# A minibinder against a bacterial nucleotidyl transferase domain-containing protein

The surface covered by this 72-residue minibinder joined two distant parts of the target, a bacterial nucleotidyl transferase domain-containing protein. Loops and short helical stretches from early in the chain lay beside a helix near its end, presenting both hydrophobic and basic side chains. All structures and all shifts in binding described here were computed, and none was measured.

Target sequence: MTYIILVAGKGTRLQPLTINYPKTLYRLNDHDTVIQRMVKLIKKHDPEAEIVLVTGFLHEKIEKGIEGVTFIYNPFYAVTNSIASLWFARDYLERDHVTIINGDVIMSDKLVKEVLCRKTEGALVLFDSSVKKNGDYNVSTMEDKVVVMSKQLEEYDGEYAGVVKMDRQAAAQFKEAMQEMLEHGLFDQWYEDALVQMIFSNNFILNHIDIKEYEWIEVDSVRDLVVAKKIARD

Starting binder: MEGMTNDQAAEYINYLVEKYVIAKQDAEENGDDLDEAERLKRKAEEGIKELSERGVSEKIREKLEDYREILQ

Predicted structure:
Amino acid sequence: MTYIILVAGKGTRLQPLTINYPKTLYRLNDHDTVIQRMVKLIKKHDPEAEIVLVTGFLHEKIEKGIEGVTFIYNPFYAVTNSIASLWFARDYLERDHVTIINGDVIMSDKLVKEVLCRKTEGALVLFDSSVKKNGDYNVSTMEDKVVVMSKQLEEYDGEYAGVVKMDRQAAAQFKEAMQEMLEHGLFDQWYEDALVQMIFSNNFILNHIDIKEYEWIEVDSVRDLVVAKKIARD
Amino acid sequence: MEGMTNDQAAEYINYLVEKYVIAKQDAEENGDDLDEAERLKRKAEEGIKELSERGVSEKIREKLEDYREILQ
């Protein structure tokens, strides 16, 4: 399968104490950074994986020690967001099975094996239904369908886990939606915003997999790093 | 941390701990001395001590324990 991992970002724009260091460069142990571990786990559970890293800020440090992947550099990382970064890898949206992964997400070995490396039909997101309060980017569902995703939901069914999986037909529709947004100058949007627009504008069916029974975390703070190191112990 | 709320102080300490992690990783990778990492560690430890002596919530106490774990 094809995996596109987004590691181009440098930090949040809204925090007064900003650290210009990609979270994916934090070491989880003596051997691996966040990104090095993710690449190793994908190769372990999908030996035929086509892995694409979309890089930007500190790309040479991120690329160090990683072999057998394709690197794509977004030189506009400082003035664009993830929709633009993913567009640099747009040719890989023409594969039969495409998984898009936010680069600061850590998953247990079991989650990578049983969910991340699973072939799926249609389009779906990973979300954690145990998160009912204080989620960052949240998901409202109706049965097996996603109704909306946003940071601004007052009520929601879980937290988005930074992963989208698509088959060829879904990925083609997604590529078209992204192209339309970018042609209108929307370079500072997340790629997930294109999925949300497709639900509302095109009657696009987006499903979900609930990962509440698995260990995962998105690294944003020291507490997250403590948890990430525990998950990485296998 | 004078004039900070408990939440602002915890966020400032988080910033110091992350700077420590980066400084330590960079120094070890390049074979450089650990002076900057040790300076940041001591500054973070001072902040942790000061904040822990306030009447802080359980949520903040848990953050302070996470900071101590990374700094050790």

The binder's first helix ran from target L17 and I19, past Y26, to R27, K61 and K64. Its third helix lay against the target helix carrying V222 and V226. Each candidate was built from the running best and compared with it, beginning with the starting binder.

## Candidate 1: Q25D

Applied to the starting binder, Q25D strongly disfavored predicted binding. Binder Q25, in the first helix, had hydrogen-bonded to the backbone of target L25 and R27 and packed against Y26 and R27. With aspartate, no reliable pose emerged. Aspartate is shorter and cannot donate a hydrogen bond, so it probably could not replace the amide, even beside a positive arginine.

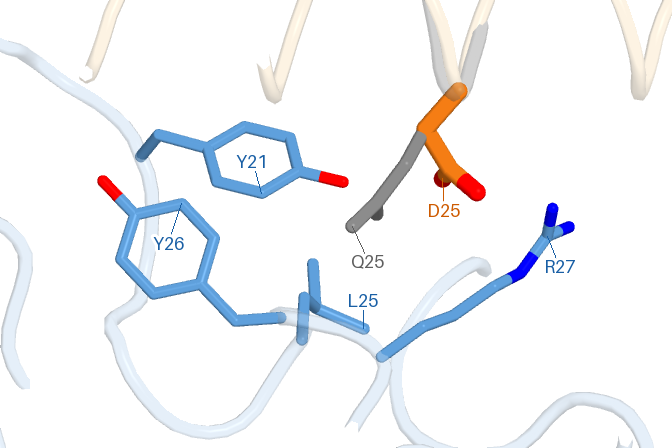
Q25D near target Y21, L25, Y26 and R27, with the variant laid onto the earlier pose, the old side chain gray, the new one orange and target residues blue. These views use one predicted model apiece and draw its polar contacts as dashes; the description keeps to bonds found in a majority of the models.

## Candidate 2: Q25R/E28M

Checked in silico, Q25R/E28M looked like a major downgrade. The changes replaced the binder's backbone-bonding glutamine and the glutamate that formed a salt bridge with target R27, and the binder could no longer be placed with confidence. Removing a negative charge while adding a positive one near R27 plausibly hurt, although neither change was tested alone.

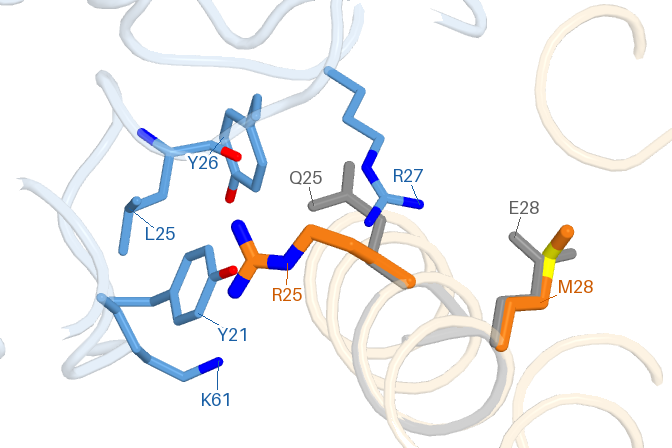
Q25R/E28M, laid onto the earlier pose, with target Y21, L25, Y26, R27 and K61.

## Candidate 3: E29V

E29V severely impaired modelled binding. Binder E29, toward the end of the first helix, had formed salt bridges with target K61 and K64. The valine variant had no dependable pose. Valine offers those lysines no charge and is a poorer helix former, and either could have contributed.

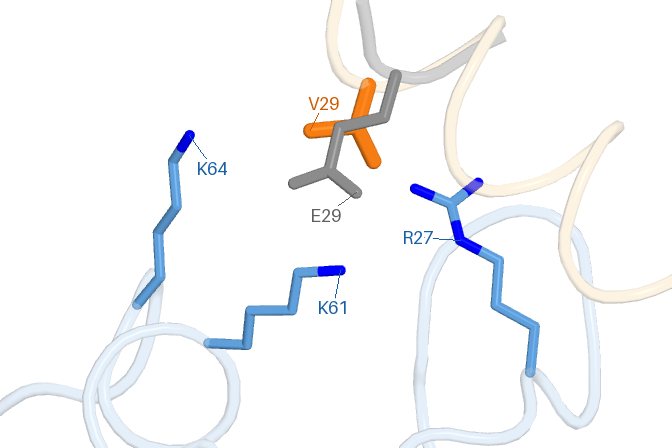
E29V with target R27, K61 and K64.

## Candidate 4: E29R

Introducing E29R sharply lowered predicted binding. Again the bridges to target K61 and K64 were given up, and the pose became uncertain. Arginine suits a helix well, so the two substitutions together suggested that the missing negative charge was the main problem.

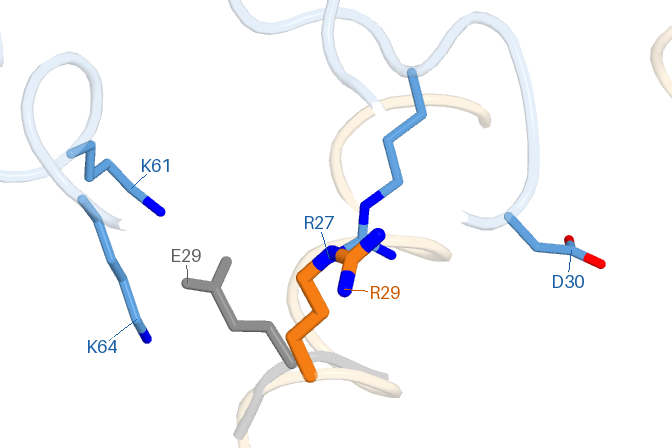
E29R, laid onto the earlier pose, with target R27, D30, K61 and K64.

## Candidate 5: N14H/E18R

When the binder carried N14H/E18R, its computed affinity fell steeply. Binder N14 had packed on target V222 and hydrogen-bonded to its backbone. Binder E18 had touched I19, paired with K23 and hydrogen-bonded to Y26.

The variant adopted a different pose, in which H14 had no stable partner and R18 only grazed target M181, L186, Q189, D193 and Q197. Charge reversal near K23 may have displaced the helix, but the histidine could also have been responsible.

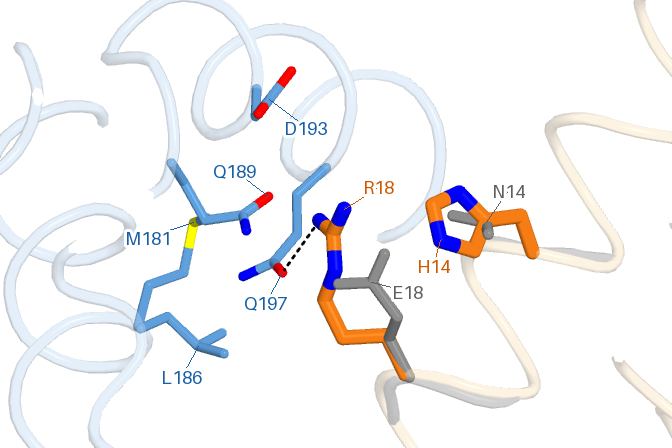
N14H/E18R, with the old binder laid onto the new pose, near target M181, L186, Q189, D193 and Q197.

## Candidate 6: N14E

N14E left the design a stronger predicted binder and became the running best. Like asparagine, the glutamate packed on target V222 and hydrogen-bonded to its backbone, so these contacts did not explain the gain. A negative charge may have suited the nearby target R13 and R223, and glutamate also favors a helix more than asparagine does.

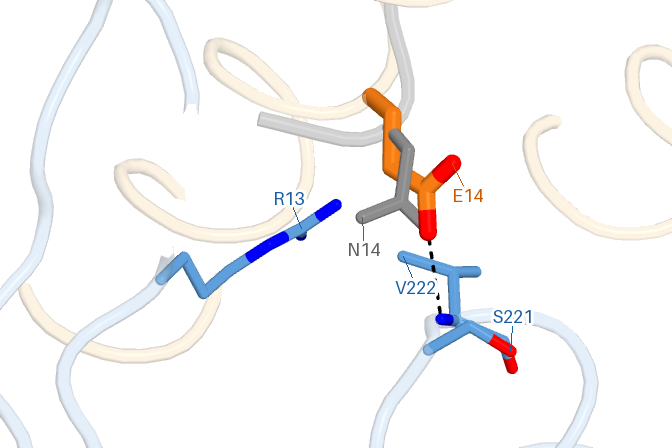
N14E with target R13, S221 and V222.

## Candidate 7: Y15F/E28H

Applied to the running best, Y15F/E28H disfavored predicted binding. Binder F15 kept the tyrosine's packing on target L17 and I19, and binder E14 gained contact with target R13. H28, however, made no lasting contact where glutamate had paired with target R27. The lost salt bridge was the likelier cause, though the pair did not isolate it.

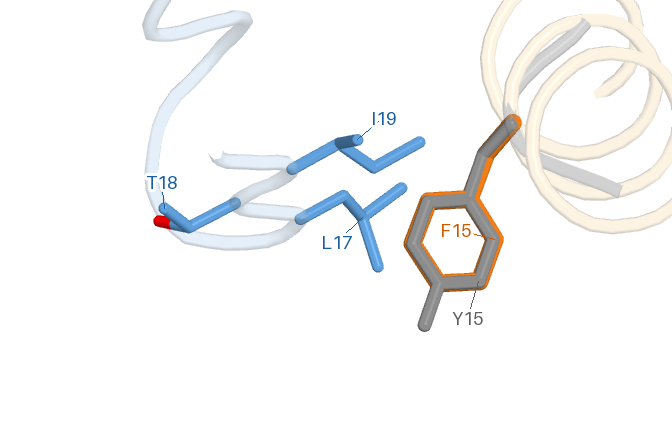
Y15F with target L17, T18 and I19.

## Candidate 8: D26E/E28D/Y67N/E69D

In silico, D26E/E28D/Y67N/E69D looked like a downgrade. Binder E26 kept the salt bridge to target K61 and added a hydrogen bond to Y21. D28 lost the bridge to target R27, suggesting that reach mattered there as well as charge.

In the third helix, N67 touched target R223 instead of V222, and D69 gave up faint contacts with V226, K230 and R233. Binder E14 and I70 picked up target R223 and binder I22 met Y26, while E14 lost its packing on V222 and binder D66 lost V226. Weaker hydrophobic coverage of that target helix may have added to the decline, but no single change could be blamed.

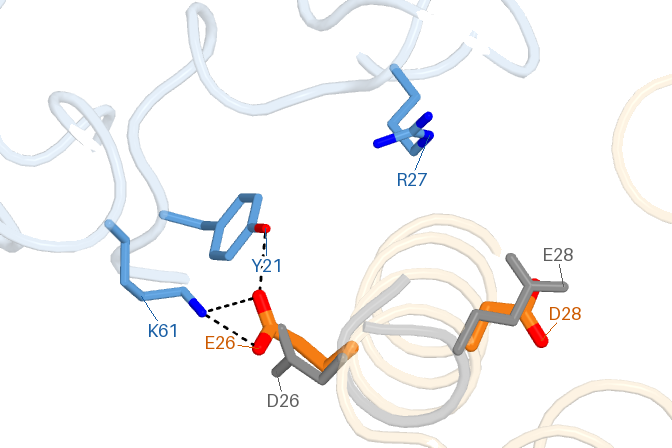
D26E/E28D with target Y21, R27 and K61.

## Candidate 9: K19Q/E69S

K19Q/E69S did not appreciably move modelled binding, and was not kept. Binder K19 had packed on target I19, which glutamine only brushed. Serine at binder position 69 dropped the marginal contacts with target V226, K230 and R233. Both positions appeared to be peripheral.

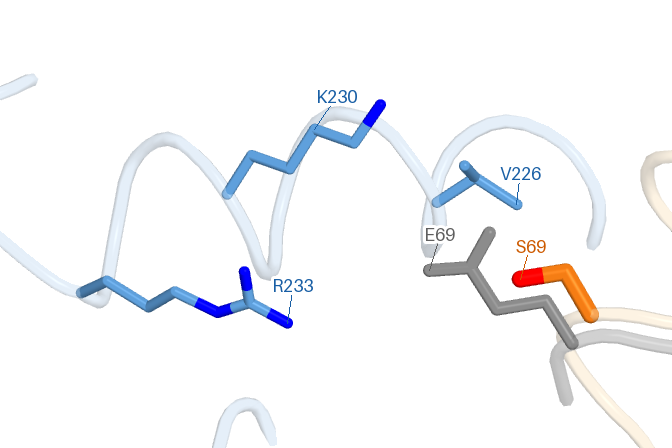
E69S with target V226, K230 and R233.

## Candidate 10: I22K/E28Y

Introducing I22K/E28Y greatly lowered predicted binding. Binder I22 had rested on target Y21, and binder E28 had paired with R27. No trustworthy pose remained. The pair traded a hydrophobic contact for a positive charge and removed an acid, both plausibly unwelcome on this basic surface.

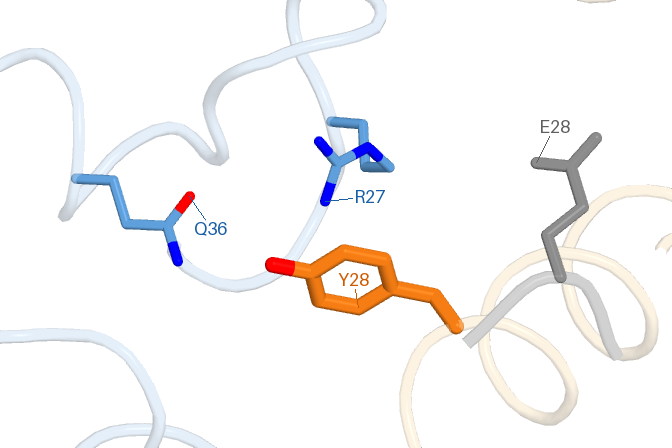
E28Y with target R27 and Q36.

## Candidate 11: E18M/D32E

With E18M/D32E, the binder's computed affinity rose, and both changes entered the running best. Binder E18 had by then formed salt bridges with target R13 and K23 while packing on R13, I19 and V222. Methionine surrendered those bridges and packed among target L14, I19, Y26 and V222. Binder E14 also gained contact with target L14.

Binder position 32, in a loop, had no steady contact before or after. This pointed to methionine as the likelier source of the gain, without proving it. A partly buried charge pays for shedding water, so a hydrophobic side chain may have served better despite the lost salt bridges.

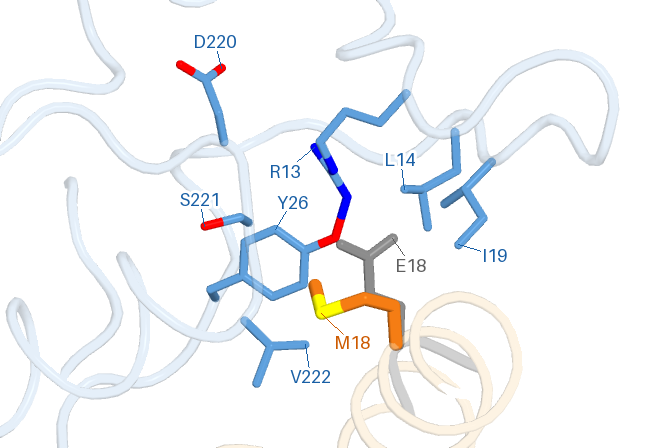
E18M with target R13, L14, I19, Y26, D220, S221 and V222.

## Candidate 12: Q25Y/I70M

Q25Y/I70M left the design a much weaker predicted binder. Binder M70 touched the same target residues as isoleucine: V222, L225, V226 and K229. Binder Y25 packed on target R27 and K61 but lost the glutamine's hydrogen bonds, both to the L25 and R27 backbone and, in this background, to Y21.

Binder K19, V21 and E29 also lost their respective contacts with target I19, Y26 and K61. The bulky ring may have pushed the first helix out of position, although a cost from methionine could not be excluded.

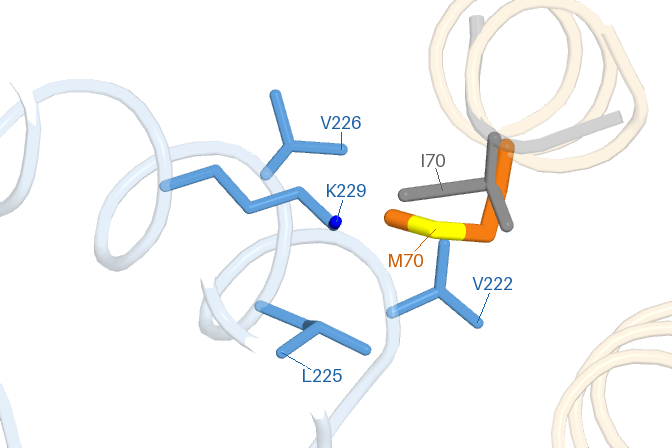
I70M with target V222, L225, V226 and K229.

## Candidate 13: Q8E/M18L/K43E/Y67F

Applied to the running best, Q8E/M18L/K43E/Y67F favored predicted binding, and all four changes were carried forward. Binder L18 kept target I19 and V222 but lost methionine's contacts with L14 and Y26. Binder F67 packed on V222 as tyrosine had. Binder positions 8 and 43, in the first and second helices, stayed clear of the target.

The contacts did not account for the improvement. Leucine's lower flexibility, the removal of a hydroxyl beside V222 or the more negative overall charge could each have helped.

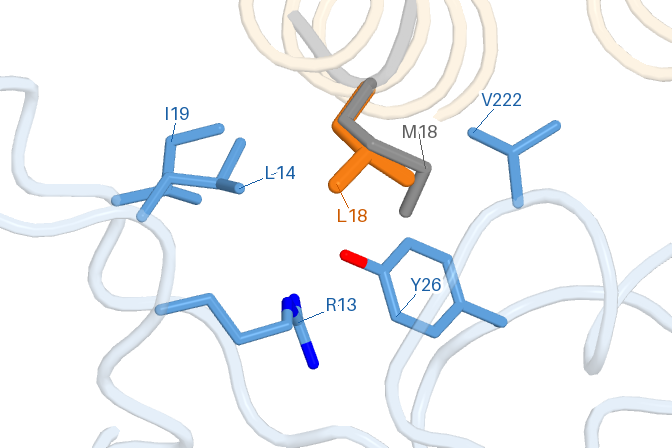
M18L with target R13, L14, I19, Y26 and V222.

## Candidate 14: S57K

Checked in silico, S57K looked like a wash and was not kept. This binder loop position had no steady target contact with either side chain, which probably explained why an added positive charge was tolerated.

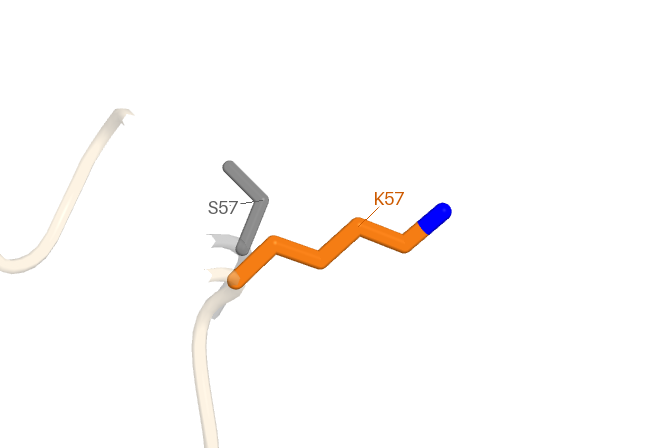
S57K, with no target residue close enough to be drawn.

## Candidate 15: Y15A/Q25D

Y15A/Q25D impaired modelled binding. Binder A15 touched target L14 and L17 but lost I19. Binder Y12 gained target P16, and binder L16 and K19 gained L17, as though the helix had shifted toward the space the ring had vacated.

Binder D25 retained only packing on target R27, without the glutamine's hydrogen bonds, and binder E28 lost its salt bridge. A pose survived here, unlike with Q25D in the starting binder, but the separate effect of alanine remained unknown.

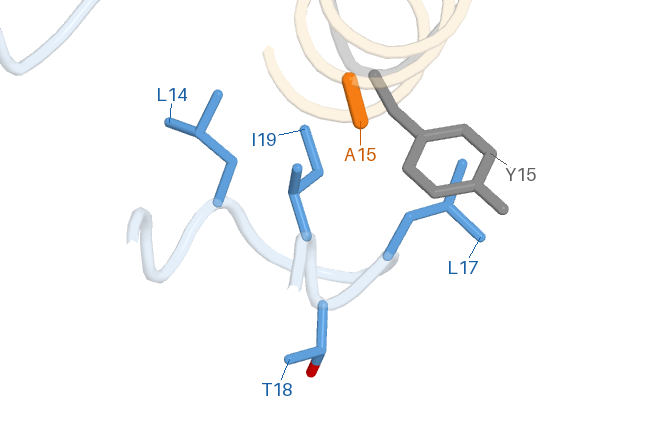
Y15A with target L14, L17, T18 and I19.

## Candidate 16: E69L

Introducing E69L left predicted binding essentially intact, and the running best stood. Binder E69 had packed on target V226 in this background, whereas leucine only skimmed it. Binder E14 gained a salt bridge to target R13, and binder L18 packed on the same arginine, with no net benefit. As with serine, position 69 appeared permissive.

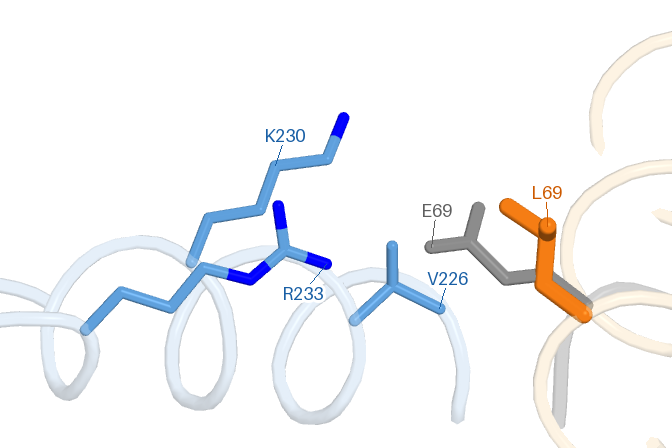
E69L with target V226, K230 and R233.

## The resulting design

The best design overall was candidate 13, which differed from the start by Q8E/N14E/E18L/D32E/K43E/Y67F. It was predicted to bind far better than the starting binder, with a confidently modelled interface.

Final binder: MEGMTNDEAAEYIEYLVLKYVIAKQDAEENGEDLDEAERLKREAEEGIKELSERGVSEKIREKLEDFREILQ

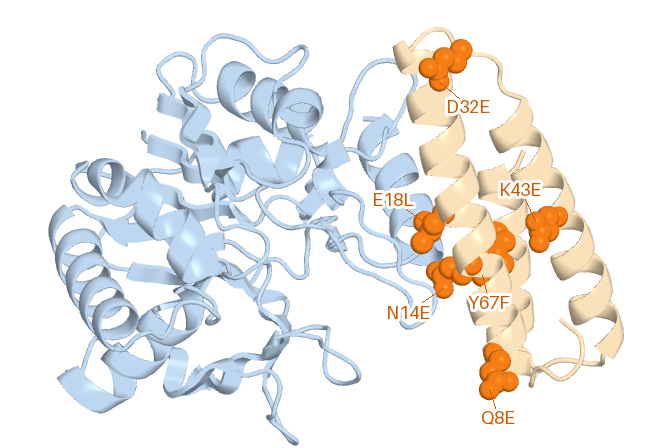
The final complex, with the target pale blue, the binder pale orange and side chains that differ from the start as orange spheres.

## What the target wanted from a binder

The predictions favored a hydrophobic center. Binder position 18 did well as methionine or leucine between target I19 and V222, though always alongside other changes. Binder V17, F67 and I70 also covered V222, with I70 extending to L225, V226 and K229. Binder Y12 and Y15 lay on target L17, and binder V21 and I22 met target Y26 and Y21. Most of these contacts were retained without being tested individually.

Around that center, the predictions favored specific polar side chains. Glutamate at binder position 14, bonded to the target V222 backbone, was the only gain traced to a single change. Glutamine at 25 bonded to the backbone of target L25 and R27, and every candidate replacing it fared worse. Binder E29 appeared essential opposite target K61 and K64. Every candidate replacing binder E28, the partner of target R27, also declined, although none isolated it. Acids at binder positions 26 and 66 paired with target K61 and R223.

The changes to avoid, on these predictions, were removing or reversing the charge at binder position 29, replacing the amide at 25, and probably shortening the acid at 28 or placing positive charges at 18 or 22. Binder positions 19, 57 and 69 tolerated the substitutions in the neutral candidates but offered no predicted gain.